Q: What chemical problem does this site on the BolA family transcriptional regulator from Pseudomonadota pose for an antibody Fv?

The target sequence is: MSQAIAERIHSCLVEAFAPDEIEVRDDSALHAGHAGARDGGGHYSLRIIAPAFAGRNTVARHRMIYQALGDLMIRDIHALAIKANTAAEATKQPT

The starting design is: VH: QVQLVQSGAEVKKPGASVKVSCKASGYTDNDYVIHWVRQAPGQGLEWMGYIWLLAELTKYNEKFKGKATMTSDTSASTAYMELSSLRSDDTAVYYCARSERGRTAMEYWGQGTTVTVSS VL: DIVMTQSPSTLSASVGDRVTITCKASQSIYSYLAWYQQKPGKAPKLLISDASTLQSGVPSRFSGSGSGTEFTLTISSLQPDDFATYFCQQEYSLPVTFGQGTKLEIK

A model of the two together, with the target as the first chain:
């Protein structure tokens, strides 16, 4: 039996980054109908806090995440909304 | 309009290497996959692998691991394939082709690069 | 690896004929199949994806059907420009595999 894609995203990124925080949400229902493999996969949101992102801009952080996801990103994730921060960045909330 | 333009024909001796390039014109978005497909003279099509340019991730057909090395220069929207230790049975036309990420139907094809390996 | 087998290997037909080319997969590939046309000395051209989705700019006389293990490409009224070799390709799994090709010759 195959795991849900969101669980696979979570497991893959925990292994790659040992994050301080991670949340994966399946947003596919918000984008109409049944998500199938032929629709290019589902829509997901990722919030991840990890020290590995320090000193890296948004493009670099996204690339690190894509590389960690590998085949999963290529085949099973149509869109991934990413919020990737360090712990220091996450505690600095302007008002 | 998307176009894939490949480097020119090559004639090589056995044991040499060759590096074929494939440049996509008109795009700065690298969220697509470049496949490499070979066609020996009078033969069908054989998939060698692909590269996802955005993440520089590769997937090889096991048959070509150790023979082919796929790389890219994302800033130039260019993919490369290097063939090593050439043999006469590596003589073929080598195509690059583009698909959407997550798909393998190849919507755009380069013109092909003929590699001839003669002893 | 999924083996794709086309039939016939060569097909001769006249302008105006309805022709059908068959592609069989060694296992179910659902509807994940593409068809290509290749003319001598040219790169292949994608005609159909997802078994039946006609690509933009491809004449409506081309159609695809099938699911599971058996698929067909149909040309409803053969034109001189349709003389070519046709390949199927499974879109289901890696490695990507093609049928061996069907050469369509115009009488």
């Amino acid at each position: 039996m195959s795991q849900a894609i969101a669980e696979r995203i979570h497991s893959c990124l925990v292994e790659a980054f040992a994050p301080d925080e991670i949340e994966v949400r399946d947003d596919s229902a918000l984008h109409a109908g049944h998500a199938g493999a032929r629709d290019g996969g589902g829509h997901y949101s990722l919030r991840i806090i990890a020290p590995a992102f320090a000193g890296r801009n948004t493009v670099a952080r996204h690339r690190m995440i894509y590389q960690a996801l590998g085949d999963l990103m290529i085949r099973d994730i149509h869109a991934l909304a990413i919020k990737a921060n360090t712990a220091a960045e996450a505690t600095k909330q302007p008002t | 309009q998307v176009q894939l333009v490949q480097s020119g024909a090559e004639v090589k001796k056995p044991g040499a290497s060759v590096k074929v390039s494939c440049k996509a014109s008109g795009y700065t978005d690298n969220d697509y996959v470049i496949h490499w497909v070979r066609q020996a003279p009078g033969q069908g099509l054989e998939w060698m692998g692909y590269i996802w340019l955005l993440a520089e991730l590769t997937k090889y057909n096991e048959k070509f691991k150790g023979k082919a090395t796929m790389t890219s220069d994302t800033s130039a929207s260019t993919a490369y394939m290097e063939l090593s230790s050439l043999r006469s049975d590596d003589t073929a036309v080598y195509y690059c082709a583009r698909s959407e990420r997550g798909r393998t139907a190849m919507e755009y094809w380069g013109q092909g690069t003929t590699v001839t390996v003669s002893s | 690896d999924i083996v794709m087998t086309q039939s016939p290997s060569t097909l001769s037909a006249s302008v105006g004929d309805r022709v059908t080319i068959t592609c069989k997969a060694s296992q179910s590939i659902y509807s994940y199949l593409a068809w290509y046309q290749q003319k001598p000395g040219k790169a292949p051209k994608l005609l159909i994806s997802d078994a039946s989705t006609l690509q933009s700019g491809v004449p409506s006389r081309f159609s695809g059907s099938g699911s599971g293990t058996e698929f067909t490409l149909t040309i409803s009224s053969l034109q001189p420009d349709d003389f070519a070799t046709y390949f199927c390709q499974q879109e289901y799994s890696l490695p990507v595999t093609f049928g061996q090709g069907t050469k369509l010759e115009i009488k």

A: The largely helical site mixes hydrophobic side chains with charges and exposed backbone, so a binder has to cover the greasy parts while giving the polar groups partners in place of water. Every structure and binding outcome here is computed, not measured. Numbering runs sequentially along each chain, and antibody residues are marked VH or VL.

Q: What does VH Ala55→Tyr + VL Tyr92→Phe do?

A: Computed binding goes down sharply. At the start, the VH Ala55 backbone hydrogen-bonds to target Gln67, and VL Tyr92 grazes target Arg75. The variant cannot be placed reliably. A tyrosine ring may crowd the helix, but this pair alone cannot separate the two replacements.

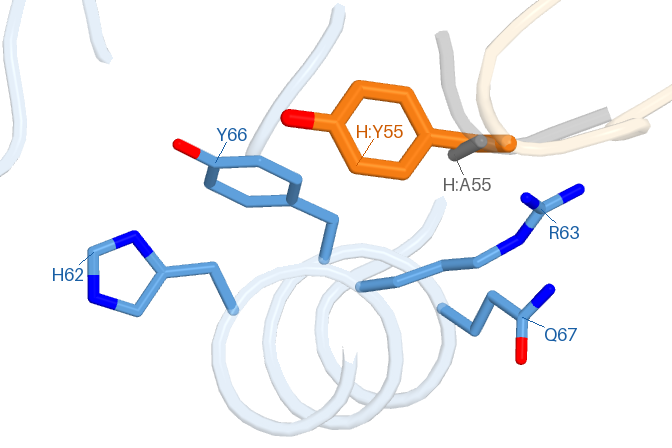
VH Ala55→Tyr is overlaid on the earlier pose near target Arg63, Tyr66 and Gln67, with the old side chain gray, the new one orange and the target blue. These views use one predicted model apiece and draw its polar contacts as dashes; the text counts only contacts that most of the models share.

Q: And VH Trp52→Thr + VH Arg101→Leu + VL Asp50→Tyr?

A: It scores far below the start, with no dependable binding geometry. VH Trp52 normally rests against target Tyr66, Met73 and Ile74, while VH Arg101 hydrogen-bonds to the target backbone at Met73, Ile77 and His78. VL Asp50 only brushes target Arg38. Threonine offers less surface and leucine's side chain donates no hydrogen bonds, so either loss could matter.

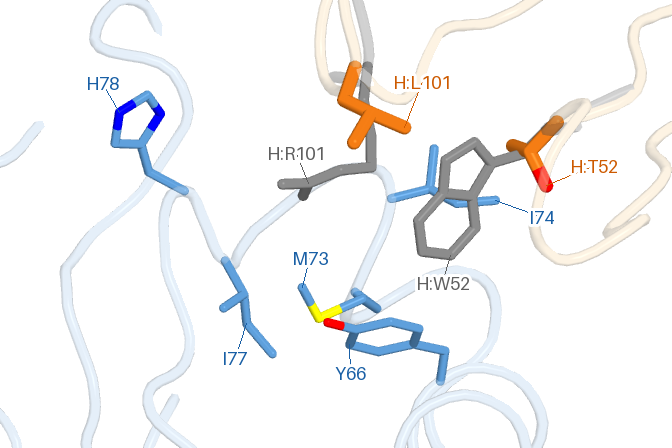
VH Trp52→Thr + VH Arg101→Leu is overlaid on the earlier pose near target Tyr66, Met73 and His78.

Q: What about VH Arg101→Pro alone?

A: That is expected to reduce affinity greatly, and no trustworthy complex emerges. The likely cause is losing arginine's guanidinium group, which can donate to several backbone carbonyls at once. Proline may also distort CDR-H3.

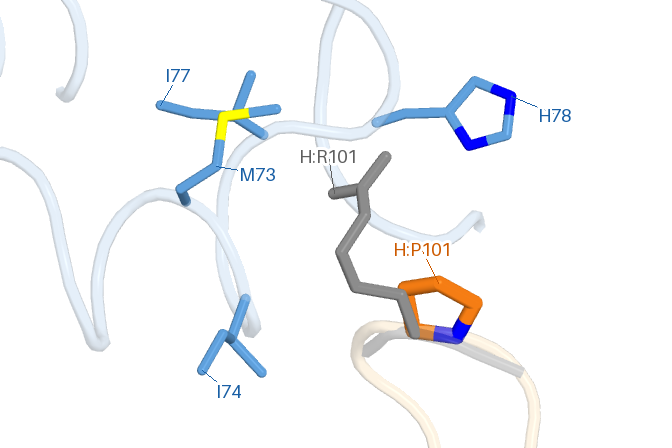
VH Arg101→Pro is overlaid on the earlier pose near target Met73, Ile77 and His78.

Q: And VL Tyr92→Phe alone?

A: It scores about level with the start and is not kept. Removing the hydroxyl costs only a marginal contact with target Arg75. This points to VH Ala55→Tyr as the trouble in the earlier pair.

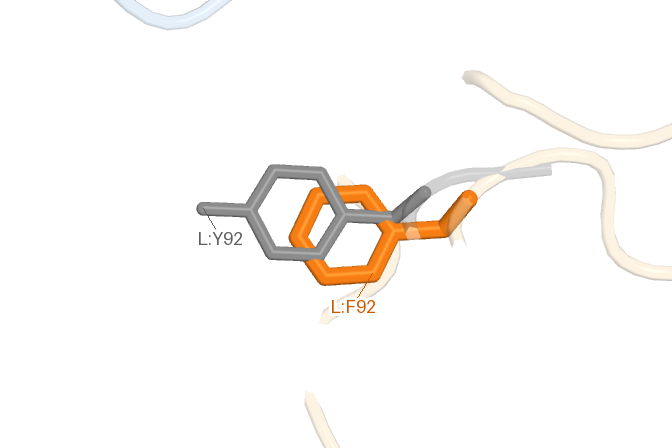
VL Tyr92→Phe is shown with no target residue close enough to draw.

Q: How does VH Gly102→Arg + VH Arg103→Asn + VL Tyr92→Arg fare?

A: Computed binding hardly moves, so the start remains the running best. VH position 102 trades a backbone hydrogen bond with target Ile74 for a hydrogen bond and packing with target His78. VH Asn103 hydrogen-bonds to target Arg38, where two positive charges previously met, and VL Asp50 now lies against that arginine. The VL Arg92 backbone bonds to target Arg75. The gains may simply offset what is lost with glycine.

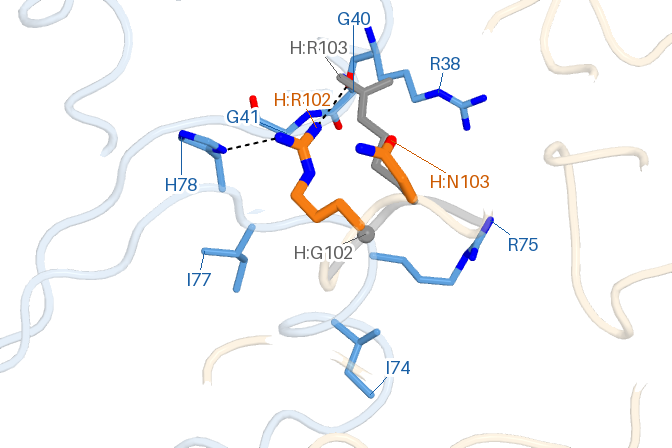
VH Gly102→Arg + VH Arg103→Asn is shown with target Arg38, Ile74 and His78.

Q: What about VH Leu57→Ile + VL Pro95→Val?

A: It comes out ahead in the prediction and becomes the running best. VH Leu57 touches target Gln67, Gly70 and Ile74, whereas isoleucine touches target Tyr66 and Gln67, and VH Leu54 loses its contact with that tyrosine. Neither residue at VL position 95 holds a steady contact, but neighboring VL Leu94 now settles against target Asp71, Ile74 and Arg75. Removing proline's constraint may let CDR-L3 reach them.

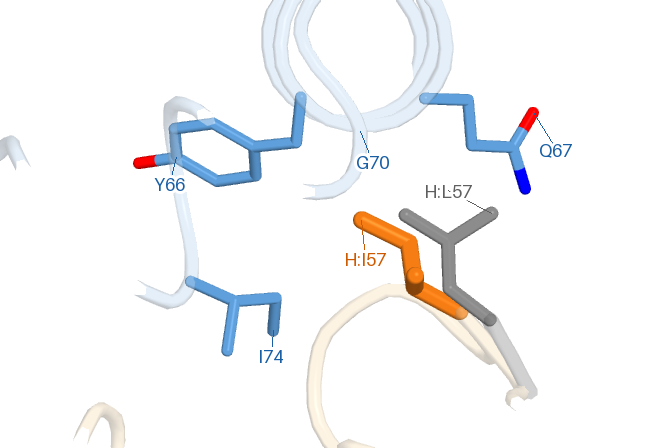
VH Leu57→Ile is shown with target Tyr66, Gln67, Gly70 and Ile74.

Q: What does VH Trp52→Asp + VH Arg101→Pro do?

A: It falls far behind in the prediction and has no reliable placement. A carboxylate replaces the ring covering target Tyr66, Met73 and Ile74, and arginine's bonds to the target backbone cannot form. Burying a charge is generally costly, but proline alone could explain the drop.

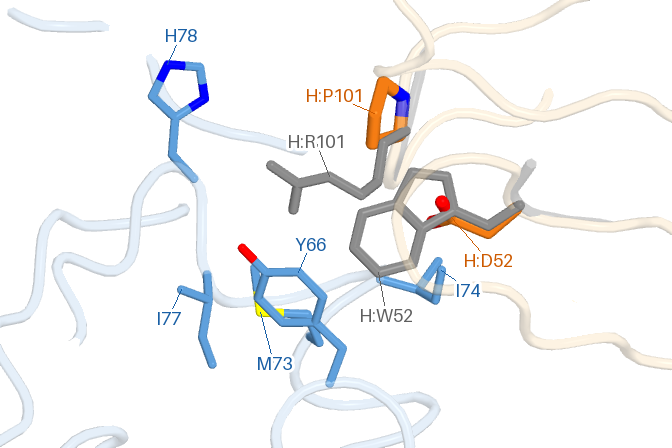
VH Trp52→Asp + VH Arg101→Pro is overlaid on the earlier pose near target Tyr66, Ile74 and His78.

Q: And VH Ala55→Tyr + VH Ile57→Phe?

A: This pair is expected to hurt badly. In the running best, both residues contact target Tyr66 and Gln67, while the variant's arrangement is uncertain. Two rings may be too bulky here, which fits the other variant containing VH Tyr55.

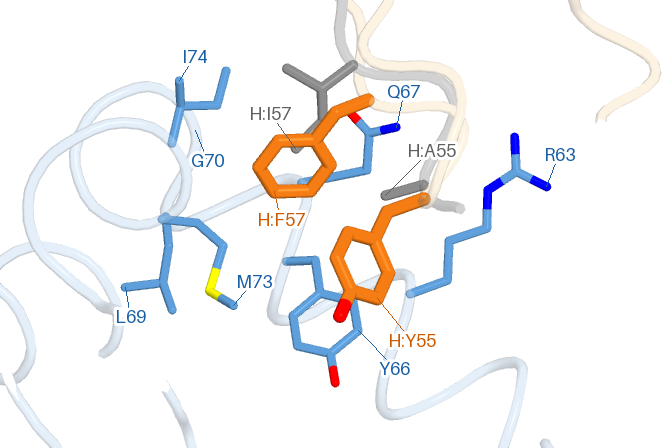
VH Ala55→Tyr + VH Ile57→Phe is shown with target Arg63, Tyr66, Gln67 and Ile74.

Q: How does VH Ile57→Leu fare?

A: Computed binding goes up, making this the running best. Leucine gives up target Tyr66, keeps Gln67 and regains Gly70 and Ile74, perhaps because branching farther from the backbone suits this surface. The design now differs from the start only by VL Pro95→Val, which isolates that replacement as a predicted gain.

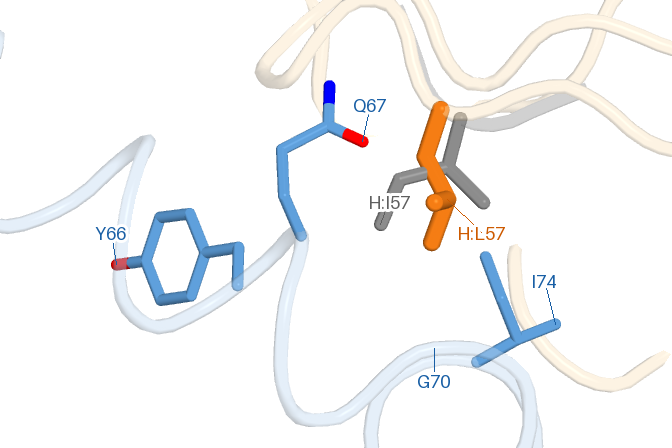
VH Ile57→Leu is shown with target Tyr66, Gln67, Gly70 and Ile74.

Q: What about VH Arg103→Thr + VL Tyr30→Ser + VL Tyr32→Lys?

A: Together they are expected to enhance affinity, and all three are carried forward. In the preceding design, their only contact is VL Tyr32 skimming target Arg38, and none of the new residues touches the target steadily. Elsewhere, target Arg63 gains a hydrogen bond to the VH Ala55 backbone and recovers the salt bridge to VH Glu56 seen at the start. VH Arg101 also adds packing against target Met73. The effect looks indirect, and no single replacement can take the credit.

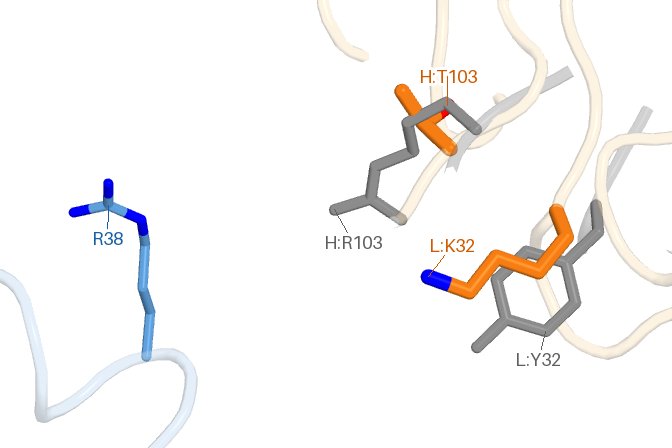
VH Arg103→Thr + VL Tyr32→Lys is shown with target Arg38.

Q: And VH Ala55→Leu?

A: It scores far below the running best. Leucine leans on target Tyr66 and Gln67, but alanine's backbone hydrogen bonds to target Arg63 and Gln67 disappear and the antibody shifts. The VH Glu56 salt bridge breaks, VH Leu57 leaves target Ile74, and VL Asp50 approaches the like-charged target Asp39. A small side chain probably lets CDR-H2 sit close enough for its backbone to bond.

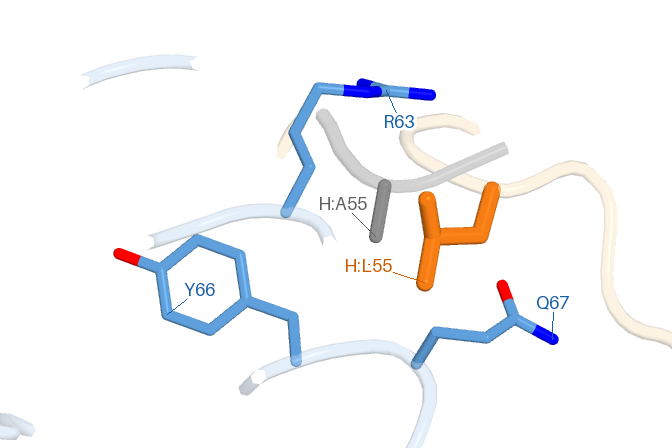
VH Ala55→Leu is shown with target Arg63, Tyr66 and Gln67.

Q: What does VH Leu54→Trp + VH Gly102→Trp do?

A: Computed binding goes down steeply. VH Trp54 keeps leucine's contact with target Tyr66 and adds target Val59 and a backbone bond to target Arg63. VH Trp102 meets target Gly40 and His78 but lacks glycine's backbone bond to target Ile74. Both VH Ala55 and VH Glu56 lose their bonds to target Arg63. The added bulk seems to cost more than it supplies, though either ring could be responsible.

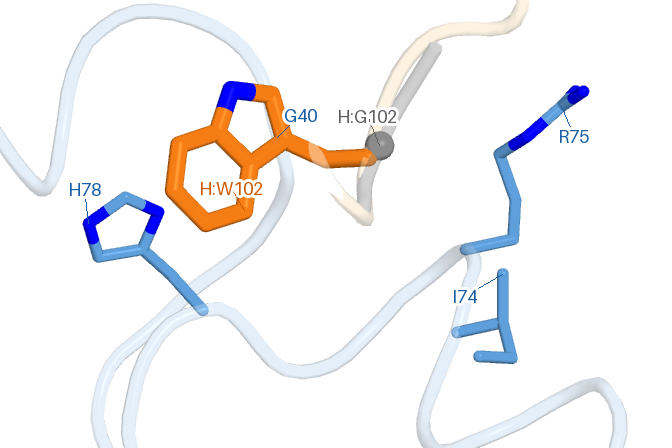
VH Gly102→Trp is shown with target Gly40, Ile74, Arg75 and His78.

Q: How does VH Ala55→Val + VH Arg101→Lys + VL Leu94→Arg fare?

A: It comes out far behind in the prediction, without a credible bound arrangement. Valine adds bulk beside target Arg63 and Gln67. Lysine keeps arginine's charge but is less able to bridge several carbonyls. VL Arg94 puts a positive charge where leucine touches target Asp71, Ile74 and Arg75. Any of these might contribute.

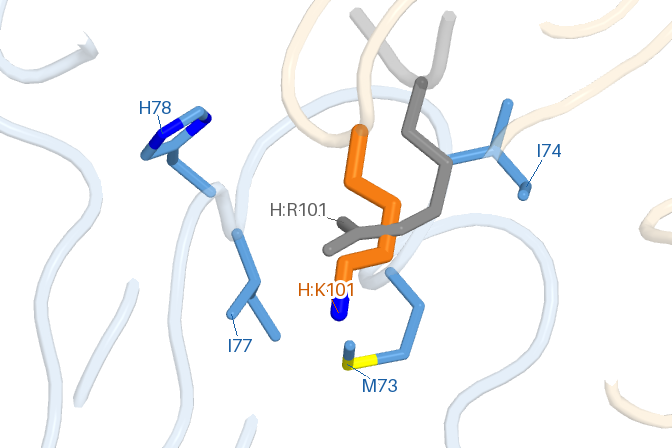
VH Arg101→Lys is shown with target Met73, Ile74, Ile77 and His78.

Q: And VH Asp29→Phe + VH Arg101→Pro?

A: A large reduction in affinity is expected. VH position 29 has no steady contact either way. VH Pro101 touches target His78 and bonds to it through its own backbone, but arginine's network is gone, as is the salt bridge from VH Lys59 to target Asp71. Given its effect alone, proline is the likelier cause.

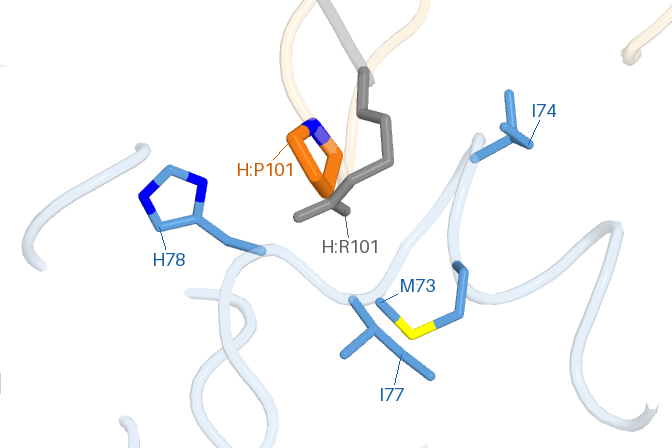
VH Arg101→Pro is shown with target Met73, Ile74, Ile77 and His78.

Q: What about VH Glu56→Thr + VH Leu57→Tyr?

A: It scores about even with the running best and is not adopted. Threonine gives up the salt bridge to target Arg63 and only grazes target Gln67, while VH Ala55 loses its bond to that arginine. Tyrosine retains leucine's contacts with target Gly70 and Ile74 and hydrogen-bonds to the side chain and backbone of target Asp71, which also gains a bond from VH Tyr50. One polar network may compensate for the other.

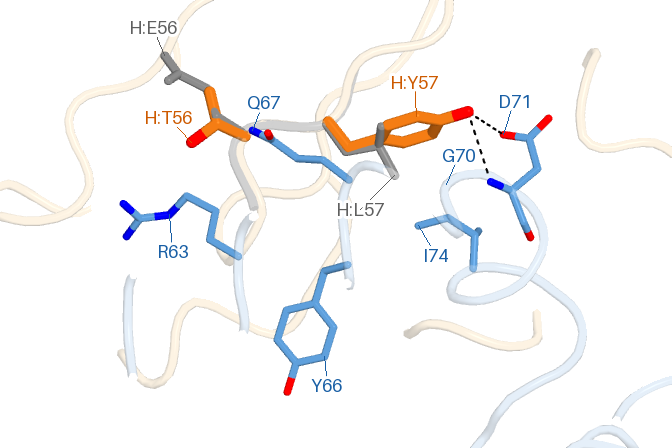
VH Glu56→Thr + VH Leu57→Tyr is shown with target Arg63, Gln67, Asp71 and Ile74.

Q: Which design is best overall?

A: It is the start with VH Arg103→Thr + VL Tyr30→Ser + VL Tyr32→Lys + VL Pro95→Val. Its computed binding is far above that of the start, and its interface is predicted with moderate confidence.

Its sequence is: VH: QVQLVQSGAEVKKPGASVKVSCKASGYTDNDYVIHWVRQAPGQGLEWMGYIWLLAELTKYNEKFKGKATMTSDTSASTAYMELSSLRSDDTAVYYCARSERGTTAMEYWGQGTTVTVSS VL: DIVMTQSPSTLSASVGDRVTITCKASQSISSKLAWYQQKPGKAPKLLISDASTLQSGVPSRFSGSGSGTEFTLTISSLQPDDFATYFCQQEYSLVVTFGQGTKLEIK

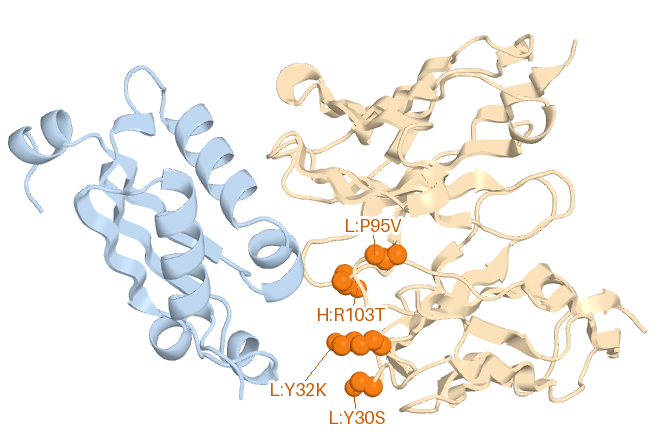
The final complex shows the target in pale blue and the binder in pale orange, with side chains that differ from the start as orange spheres.

Q: What does this target want from a binder?

A: The predictions favor hydrophobic cover for target Tyr66, Met73 and Ile74, supplied by VH Trp52, VH Leu54, VH Leu57 and VL Leu94, with valine preferred to proline at VL position 95. They favor arginine at VH position 101 to bond to the target backbone, and a small residue at VH position 55 so that its backbone can reach target Arg63 and Gln67. VH Gly102 adds a backbone bond to target Ile74, while VH Glu56 and VH Lys59 pair with target Arg63 and Asp71. That glycine and glutamate appear replaceable when other polar contacts compensate.

The predictions argue most clearly against bulk at VH position 55 and proline at VH position 101. Variants that remove VH Trp52, or put tryptophan at VH positions 54 and 102, also score far lower, though that evidence comes only from combined replacements.